The surface of the hydrogenase maturation nickel metallochaperone HypA that concerns us is made up of a loop, a stretch of strand and part of a helix. The target comes from Erythrobacteraceae, and the binder is a nanobody. All structures and binding outcomes here are computed by a model, not measured.

Target sequence: MHETGIVRGLVRHLDALAQDAGAIAIDRVHVSLGALSQFSPAHFREHFEEEIEGTIAQGAQLEIEEASDPADPDALHVVIRSVDLDIPDDAS

Starting nanobody: QVQLVETGGGLVQPGGSLRLSCTASGFTFSKKAMTWYRQAPGKQRELVAVILSIDGRTNYTDSVRGRFTISRDNTKNMVYLQMNSLKPEDTAVYYCNVFKGSSWGQGTQVTVSS

Predicted complex (target, then binder):
């Protein structure tokens, strides 16, 4: 099981998304756990909350969806469905 | 139990400088992104600056960018805010916190008056 590596990669992806958008924070992350991903919601949340400490995603609300179709192309993966970003209005 | 103690505030003339300090305890400081907020009379508390722990990256609200510098010392569990080129609109009570944290210290008053 490479659970820490998977979550760490996801958090790096989240950081890249936030940097590209000029965001100062990530407020909410919605993920889908593929039917064959081997994550439970509880295990994913535990690893995710540990990995976001000290990052731009610190304190983000995590919403977890469990996918049920093992024939889905993403069945083996954890997929980011959406991210709410806090982008400064006063960027001028 | 999270405890945050802000110091270093005072009365200063426009164009002056102050350095605020924050001593933090009750959590693993080196693993937490830290912030400074401020609250002027009659206004909501607003974010001023953020410093991440993982890579030391910083960000600032636009009204202070280029004038204020946030920094941290993980060996002393301290966060700092160097404030230069102070303006009357910077007058506020300044608070440090864990980023998105819910525990607050008393803050430290900064007054910029001509």

Numbering runs sequentially along each chain, not by an antibody scheme. Every substitution is in the binder, and each mutant is compared with the template, the best design so far. The first template is the starting nanobody, which the model cannot place reliably on HypA.

Problem: What happens on changing isoleucine 54 to glycine in CDR2 and lysine 100 to glycine in CDR3?

Solution: The mutant is predicted to bind worse. Both substitutions remove a side chain and loosen the backbone, but neither design docks reliably, so contacts cannot explain the result.

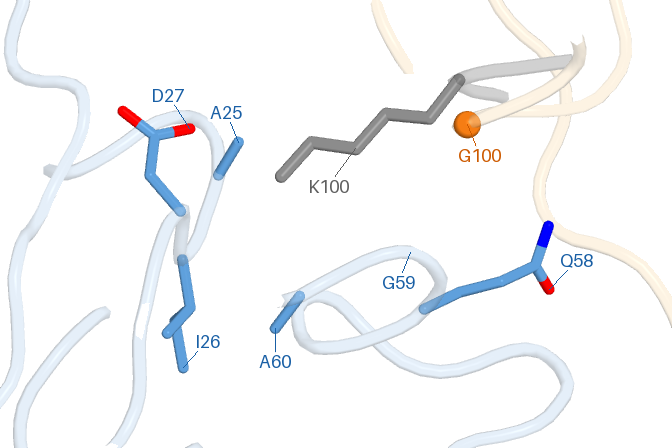
Lysine 100 to glycine, with the old side chain gray, the new residue orange, and target Ala25 to Asp27 and Gln58 to Ala60 blue. The close-ups each come from a single predicted structure, whose polar contacts are dashed; the description keeps to bonds found in a majority of the models.

Problem: How does the binder fare with leucine 52 to phenylalanine in CDR2 and lysine 100 to tryptophan?

Solution: It is less likely to bind, by the model. The added aromatic bulk leaves its placement uncertain, and neither substitution can be singled out.

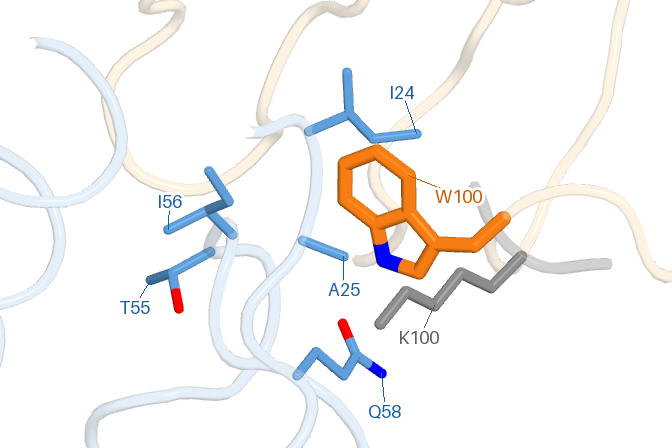
Lysine 100 to tryptophan near target Ile24, Ala25, Thr55, Ile56 and Gln58, with the old binder laid onto the new pose.

Problem: What is the effect of serine 53 to valine, in CDR2?

Solution: This substitution is expected to help, and the mutant becomes the template. A credible pose appears, with Val53 resting against target Gly54 and forming a backbone-to-backbone hydrogen bond to it. That bond needs no particular side chain, so valine may act by settling the loop.

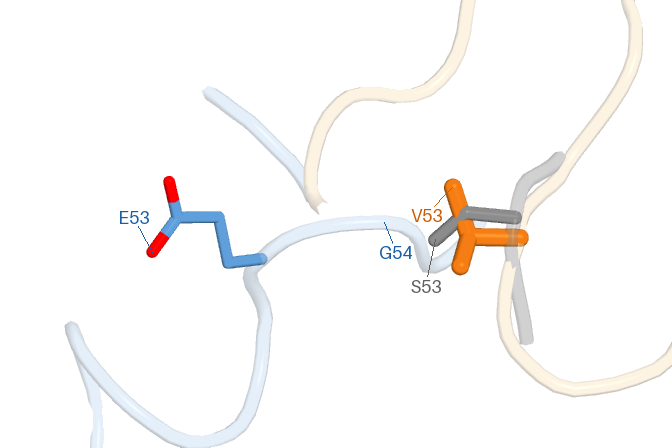
Serine 53 to valine beside target Glu53 and Gly54.

Problem: What follows from leucine 52 to proline with asparagine 59 to tyrosine, both in CDR2?

Solution: The pair is expected to hurt. In the template, Leu52 lies against target Thr55 and Ile56, and Asn59 against target Ile24; the mutant has no dependable pose. Proline may distort the loop, though tyrosine could also contribute.

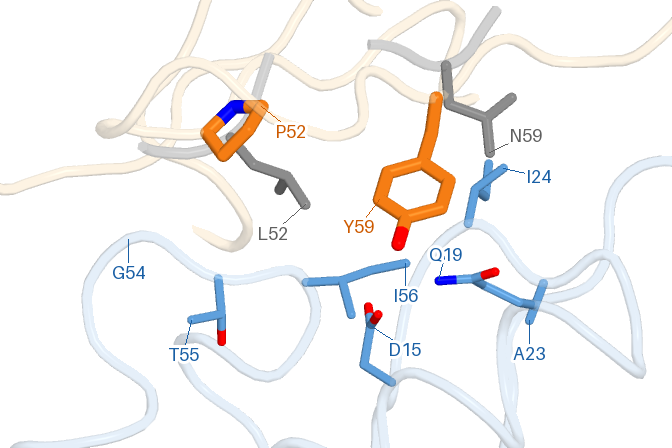
Leucine 52 to proline and asparagine 59 to tyrosine, with target Asp15, Gln19, Ala23, Ile24 and Gly54 to Ile56.

Problem: What does lysine 32 to histidine do in CDR1?

Solution: The model predicts worse binding. Lys32 forms a salt bridge with target Glu53, whereas the His32 mutant cannot be placed with confidence. Histidine is shorter and mostly neutral, and its ring may fit poorly here.

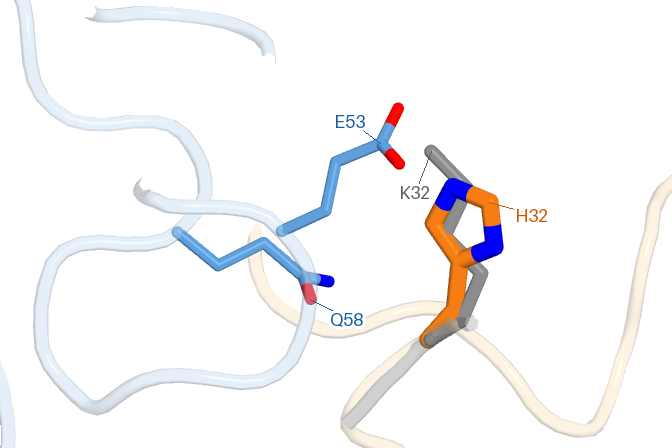
Lysine 32 to histidine near target Glu53 and Gln58.

Problem: How does CDR2 respond to isoleucine 54 to methionine with arginine 57 to glutamate?

Solution: The mutant is far less likely to bind, by the model. Ile54 only grazes the target loop, but Arg57 pairs with target Asp15 and leans on target Gln19 in the helix. With both replaced, docking becomes uncertain. Putting a negative charge opposite an aspartate is a plausible cause, although it is not tested alone.

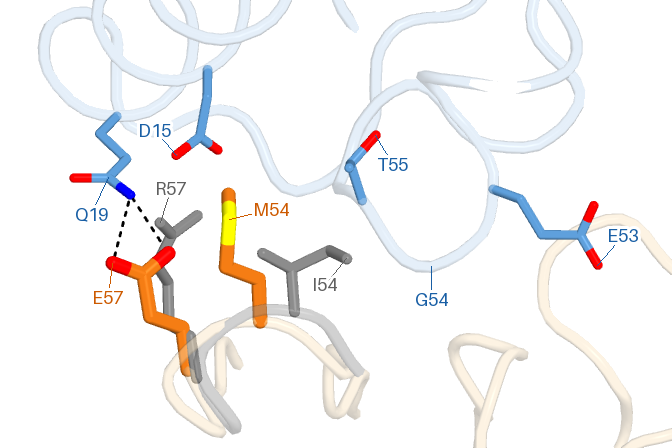
Isoleucine 54 to methionine and arginine 57 to glutamate, with target Asp15, Gln19 and Glu53 to Thr55.

Problem: What comes of alanine 33 to leucine, in CDR1?

Solution: Predicted binding is much worse. Ala33 sits against target Gly54 while its backbone hydrogen-bonds to target Gln58. The mutant has no reliable placement, which suggests that leucine is too large for so close an approach.

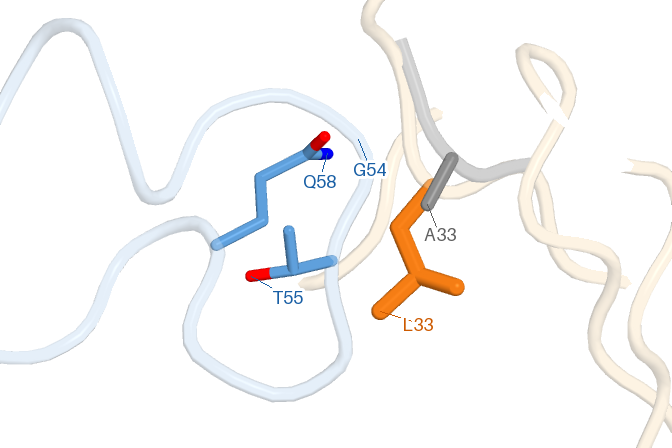
Alanine 33 to leucine near target Gly54, Thr55 and Gln58, with the mutant laid onto the earlier pose.

Problem: What is the result of asparagine 59 to phenylalanine together with phenylalanine 99 to methionine in CDR3?

Solution: This mutant is predicted to bind far better, and both substitutions enter the template. Asn59 touches target Ile24; Phe59 reaches target Ile56 as well. Met99 keeps the contact and backbone hydrogen bond that Phe99 makes with target Gln58, while shifting from target Ala25 toward Ile56. A ring and a flexible nonpolar chain seem to cover the isoleucines well, but this mutant cannot divide the credit between them.

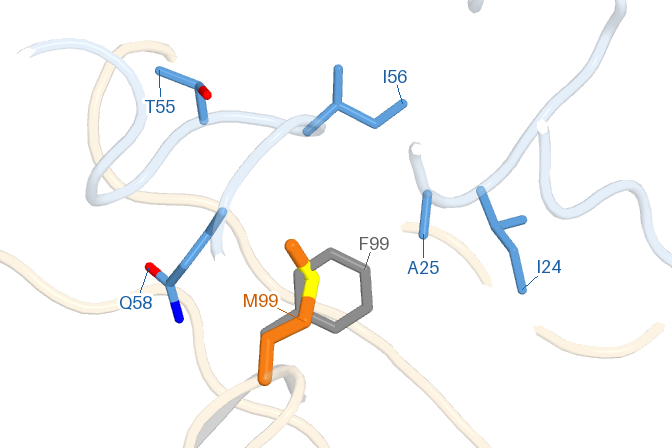
Phenylalanine 99 to methionine among target Ile24, Ala25, Thr55, Ile56 and Gln58.

Problem: What happens with valine 53 to serine and threonine 58 to alanine, both in CDR2?

Solution: The mutant is more likely to bind, by the model, and replaces the template. Ser53 gives up valine's packing against target Gly54 but keeps the backbone bond. Binder Ile54 now forms its own backbone bond to that glycine and nestles against it and target Thr55. Binder position 58 has no lasting target contact either way. The loop may sit better, through either substitution or both; valine is evidently dispensable in this setting.

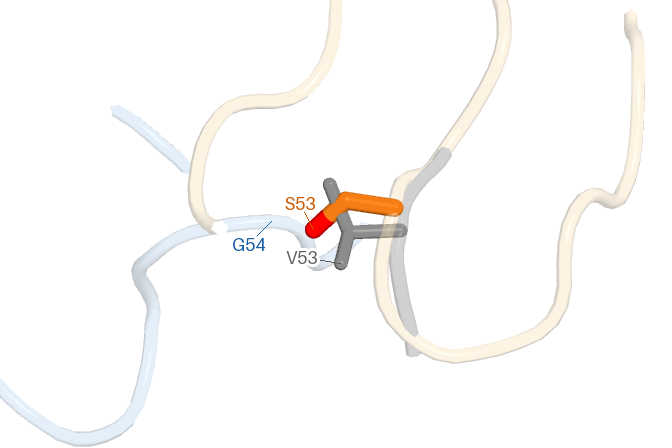
Valine 53 to serine beside target Gly54.

Problem: What does lysine 100 to tryptophan do on its own?

Solution: It is expected to hurt badly. Lys100 touches target Gly59 and makes a salt bridge with target Asp27. Trp100 lies against target Ala25, Asp27 and Gly59 and hydrogen-bonds to the backbone of target Ile26 and Gln58. However, the salt bridge is gone, and binder Met99 loses a contact it has in this template with target Ala25. The new contacts apparently cannot make up for these losses.

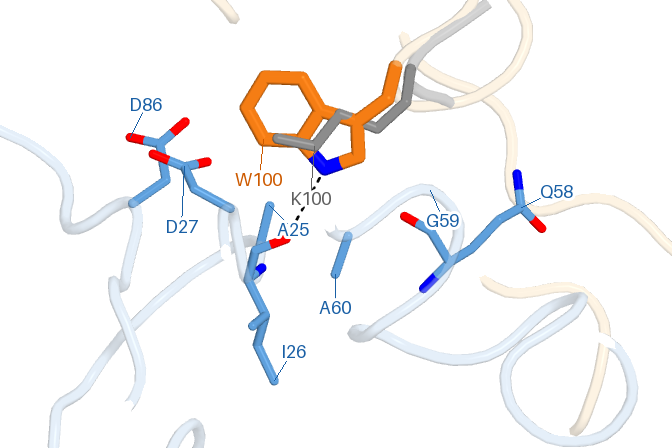
Lysine 100 to tryptophan, with target Ala25 to Asp27, Gln58 to Ala60 and Asp86.

Problem: How does lysine 32 to glutamine compare with the template?

Solution: Predicted binding is about the same, and the template keeps lysine. The salt bridge with target Glu53 gives way to a hydrogen bond with target Gln58. Charge thus seems optional here: flexible glutamine may find another partner where histidine, in an earlier template, does not.

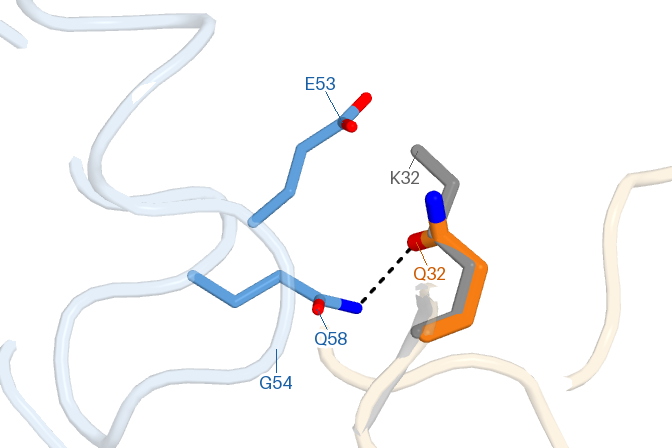
Lysine 32 to glutamine near target Glu53, Gly54 and Gln58.

Problem: What is the effect of phenylalanine 59 to asparagine?

Solution: The mutant is predicted to bind worse. Asn59 still touches target Ile24 but no longer reaches target Ile56. Binder Val50 moves against Ile24, while binder Met99 loses target Ala25. This single reversal supports a contribution from Phe59 itself, probably by covering both isoleucines.

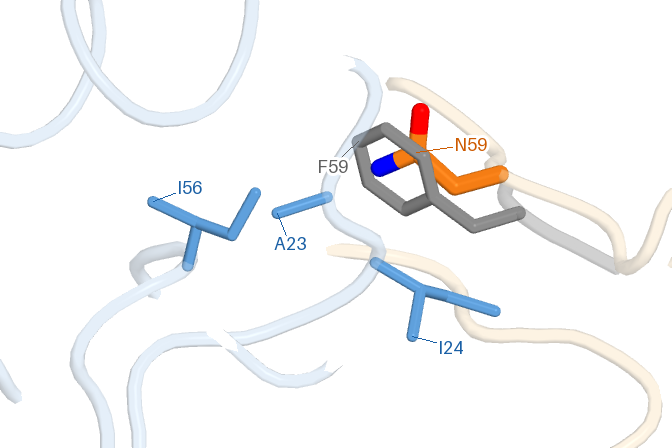
Phenylalanine 59 to asparagine near target Ala23, Ile24 and Ile56.

Problem: What follows from leucine 52 to aspartate?

Solution: Binding becomes far less likely, by the model. Leu52 fits against target Thr55 and Ile56, whereas Asp52 only brushes target Gly54 and Thr55. Binder Ile54 also loses its bond and packing with Gly54, despite new contacts elsewhere, such as binder Thr61 with target Pro88. A short, charged side chain seems ill suited to this largely nonpolar spot.

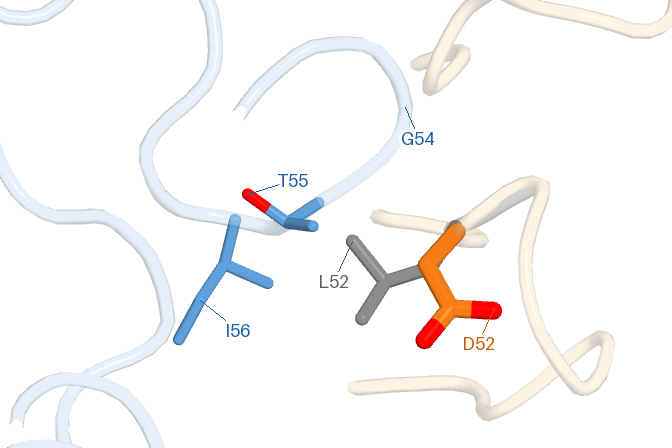
Leucine 52 to aspartate beside target Gly54, Thr55 and Ile56.

Problem: How does the binder fare with leucine 52 to proline and phenylalanine 59 to isoleucine?

Solution: The model predicts much worse binding. Ile59 touches the same target isoleucines as Phe59, but Pro52 loses target Thr55 and Ile56 and only skims target Gly54. Binder Ile54 lets go of the target loop too, and new contacts elsewhere do not compensate. The resemblance to the aspartate mutant points toward position 52, without clearing Ile59.

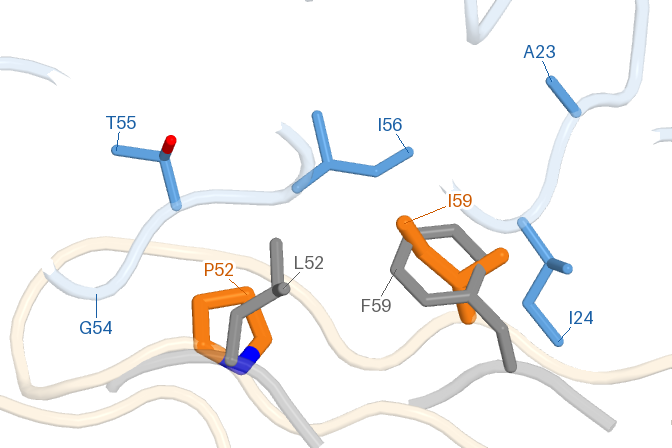
Leucine 52 to proline and phenylalanine 59 to isoleucine, with target Ala23, Ile24 and Gly54 to Ile56.

Problem: What does valine 50 to tryptophan do in CDR2?

Solution: This mutant is predicted to bind far worse. Val50 hardly meets target Ile24, while Trp50 presses against it and hydrogen-bonds to its backbone. The contacts do not explain the outcome, though so large a ring might crowd its neighbors.

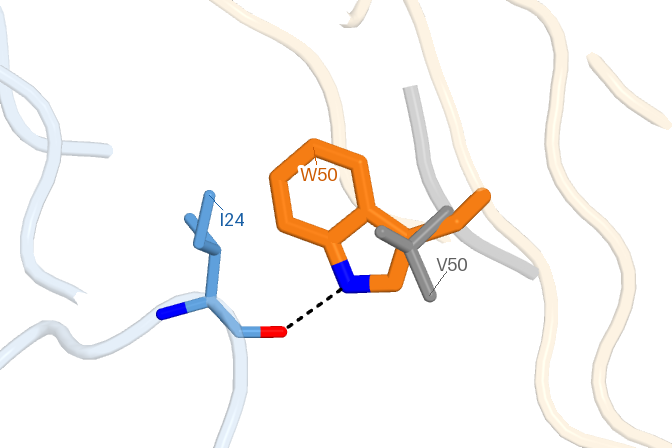
Valine 50 to tryptophan beside target Ile24.

Problem: What comes of arginine 57 to tyrosine with lysine 100 to serine?

Solution: Together they are expected to hurt greatly. The template's salt bridges with target Asp15 and Asp27 both lose their positive partners, and the model finds no trustworthy pose. Charge pairing probably helps locate the binder, but the two effects cannot be separated.

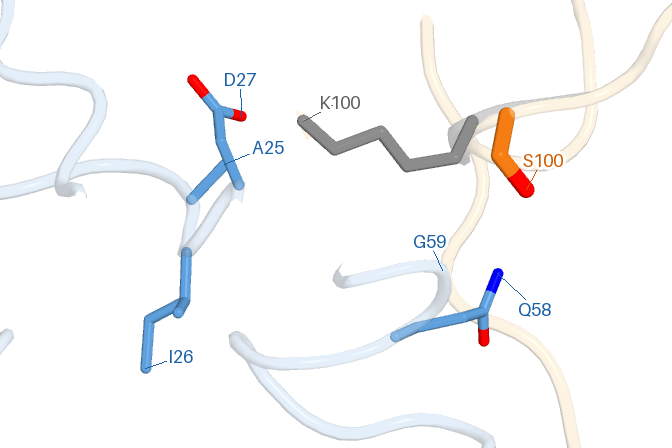
Lysine 100 to serine near target Ala25 to Asp27, Gln58 and Gly59, with the mutant laid onto the earlier pose.

Problem: What happens with alanine 33 to isoleucine and phenylalanine 59 to tyrosine?

Solution: The mutant is much less likely to bind, by the model. With no reliable pose, neither Ala33's fit against the target loop nor Phe59's cover of the isoleucines can be traced. Crowding at position 33 would agree with the leucine mutant, although tyrosine's added hydroxyl may also matter.

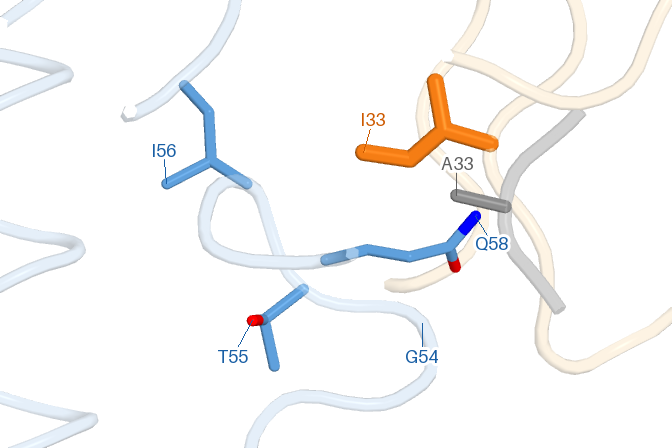
Alanine 33 to isoleucine near target Gly54 to Ile56 and Gln58.

The best design overall is the template produced by valine 53 to serine with threonine 58 to alanine. It differs from the start by threonine 58 to alanine, asparagine 59 to phenylalanine and phenylalanine 99 to methionine. It is predicted to bind far better than the start, with moderate confidence in the modelled interface.

Final nanobody: QVQLVETGGGLVQPGGSLRLSCTASGFTFSKKAMTWYRQAPGKQRELVAVILSIDGRAFYTDSVRGRFTISRDNTKNMVYLQMNSLKPEDTAVYYCNVMKGSSWGQGTQVTVSS

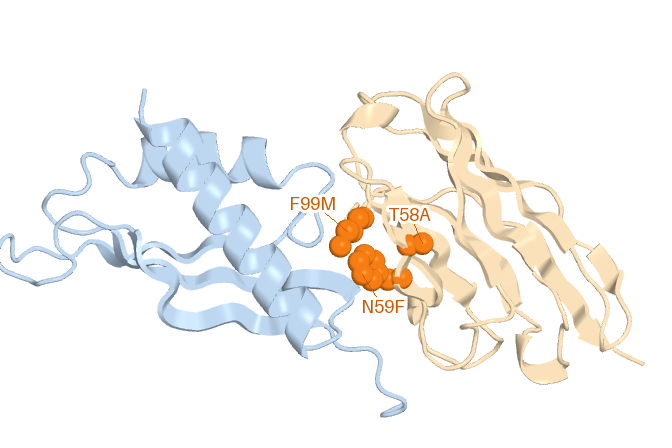
The final complex, with the target pale blue, the binder pale orange and the side chains that differ from the start as orange spheres.

For this target, the predictions favor nonpolar cover of its Ile24 and Ile56, supplied by binder Leu52, Phe59 and Met99, with framework Leu47 alongside. They favor a close approach to the target loop, where binder Lys31, Ser53 and Ile54 make backbone bonds to target Gly54, and a small Ala33 fits against it. The backbones of binder Ala33 and Met99 hold target Gln58. Positive side chains suit the target's aspartates, with binder Arg57 facing Asp15 and Lys100 facing Asp27, while binder position 32 accepts lysine or glutamine.

The predictions disfavor bulk at binder positions 33 and 50, histidine at 32, aspartate and probably proline at 52, asparagine at 59, and loss of positive charge at 100 and probably 57. As the tryptophans at 50 and 100 show, added contacts alone do not mean better predicted binding.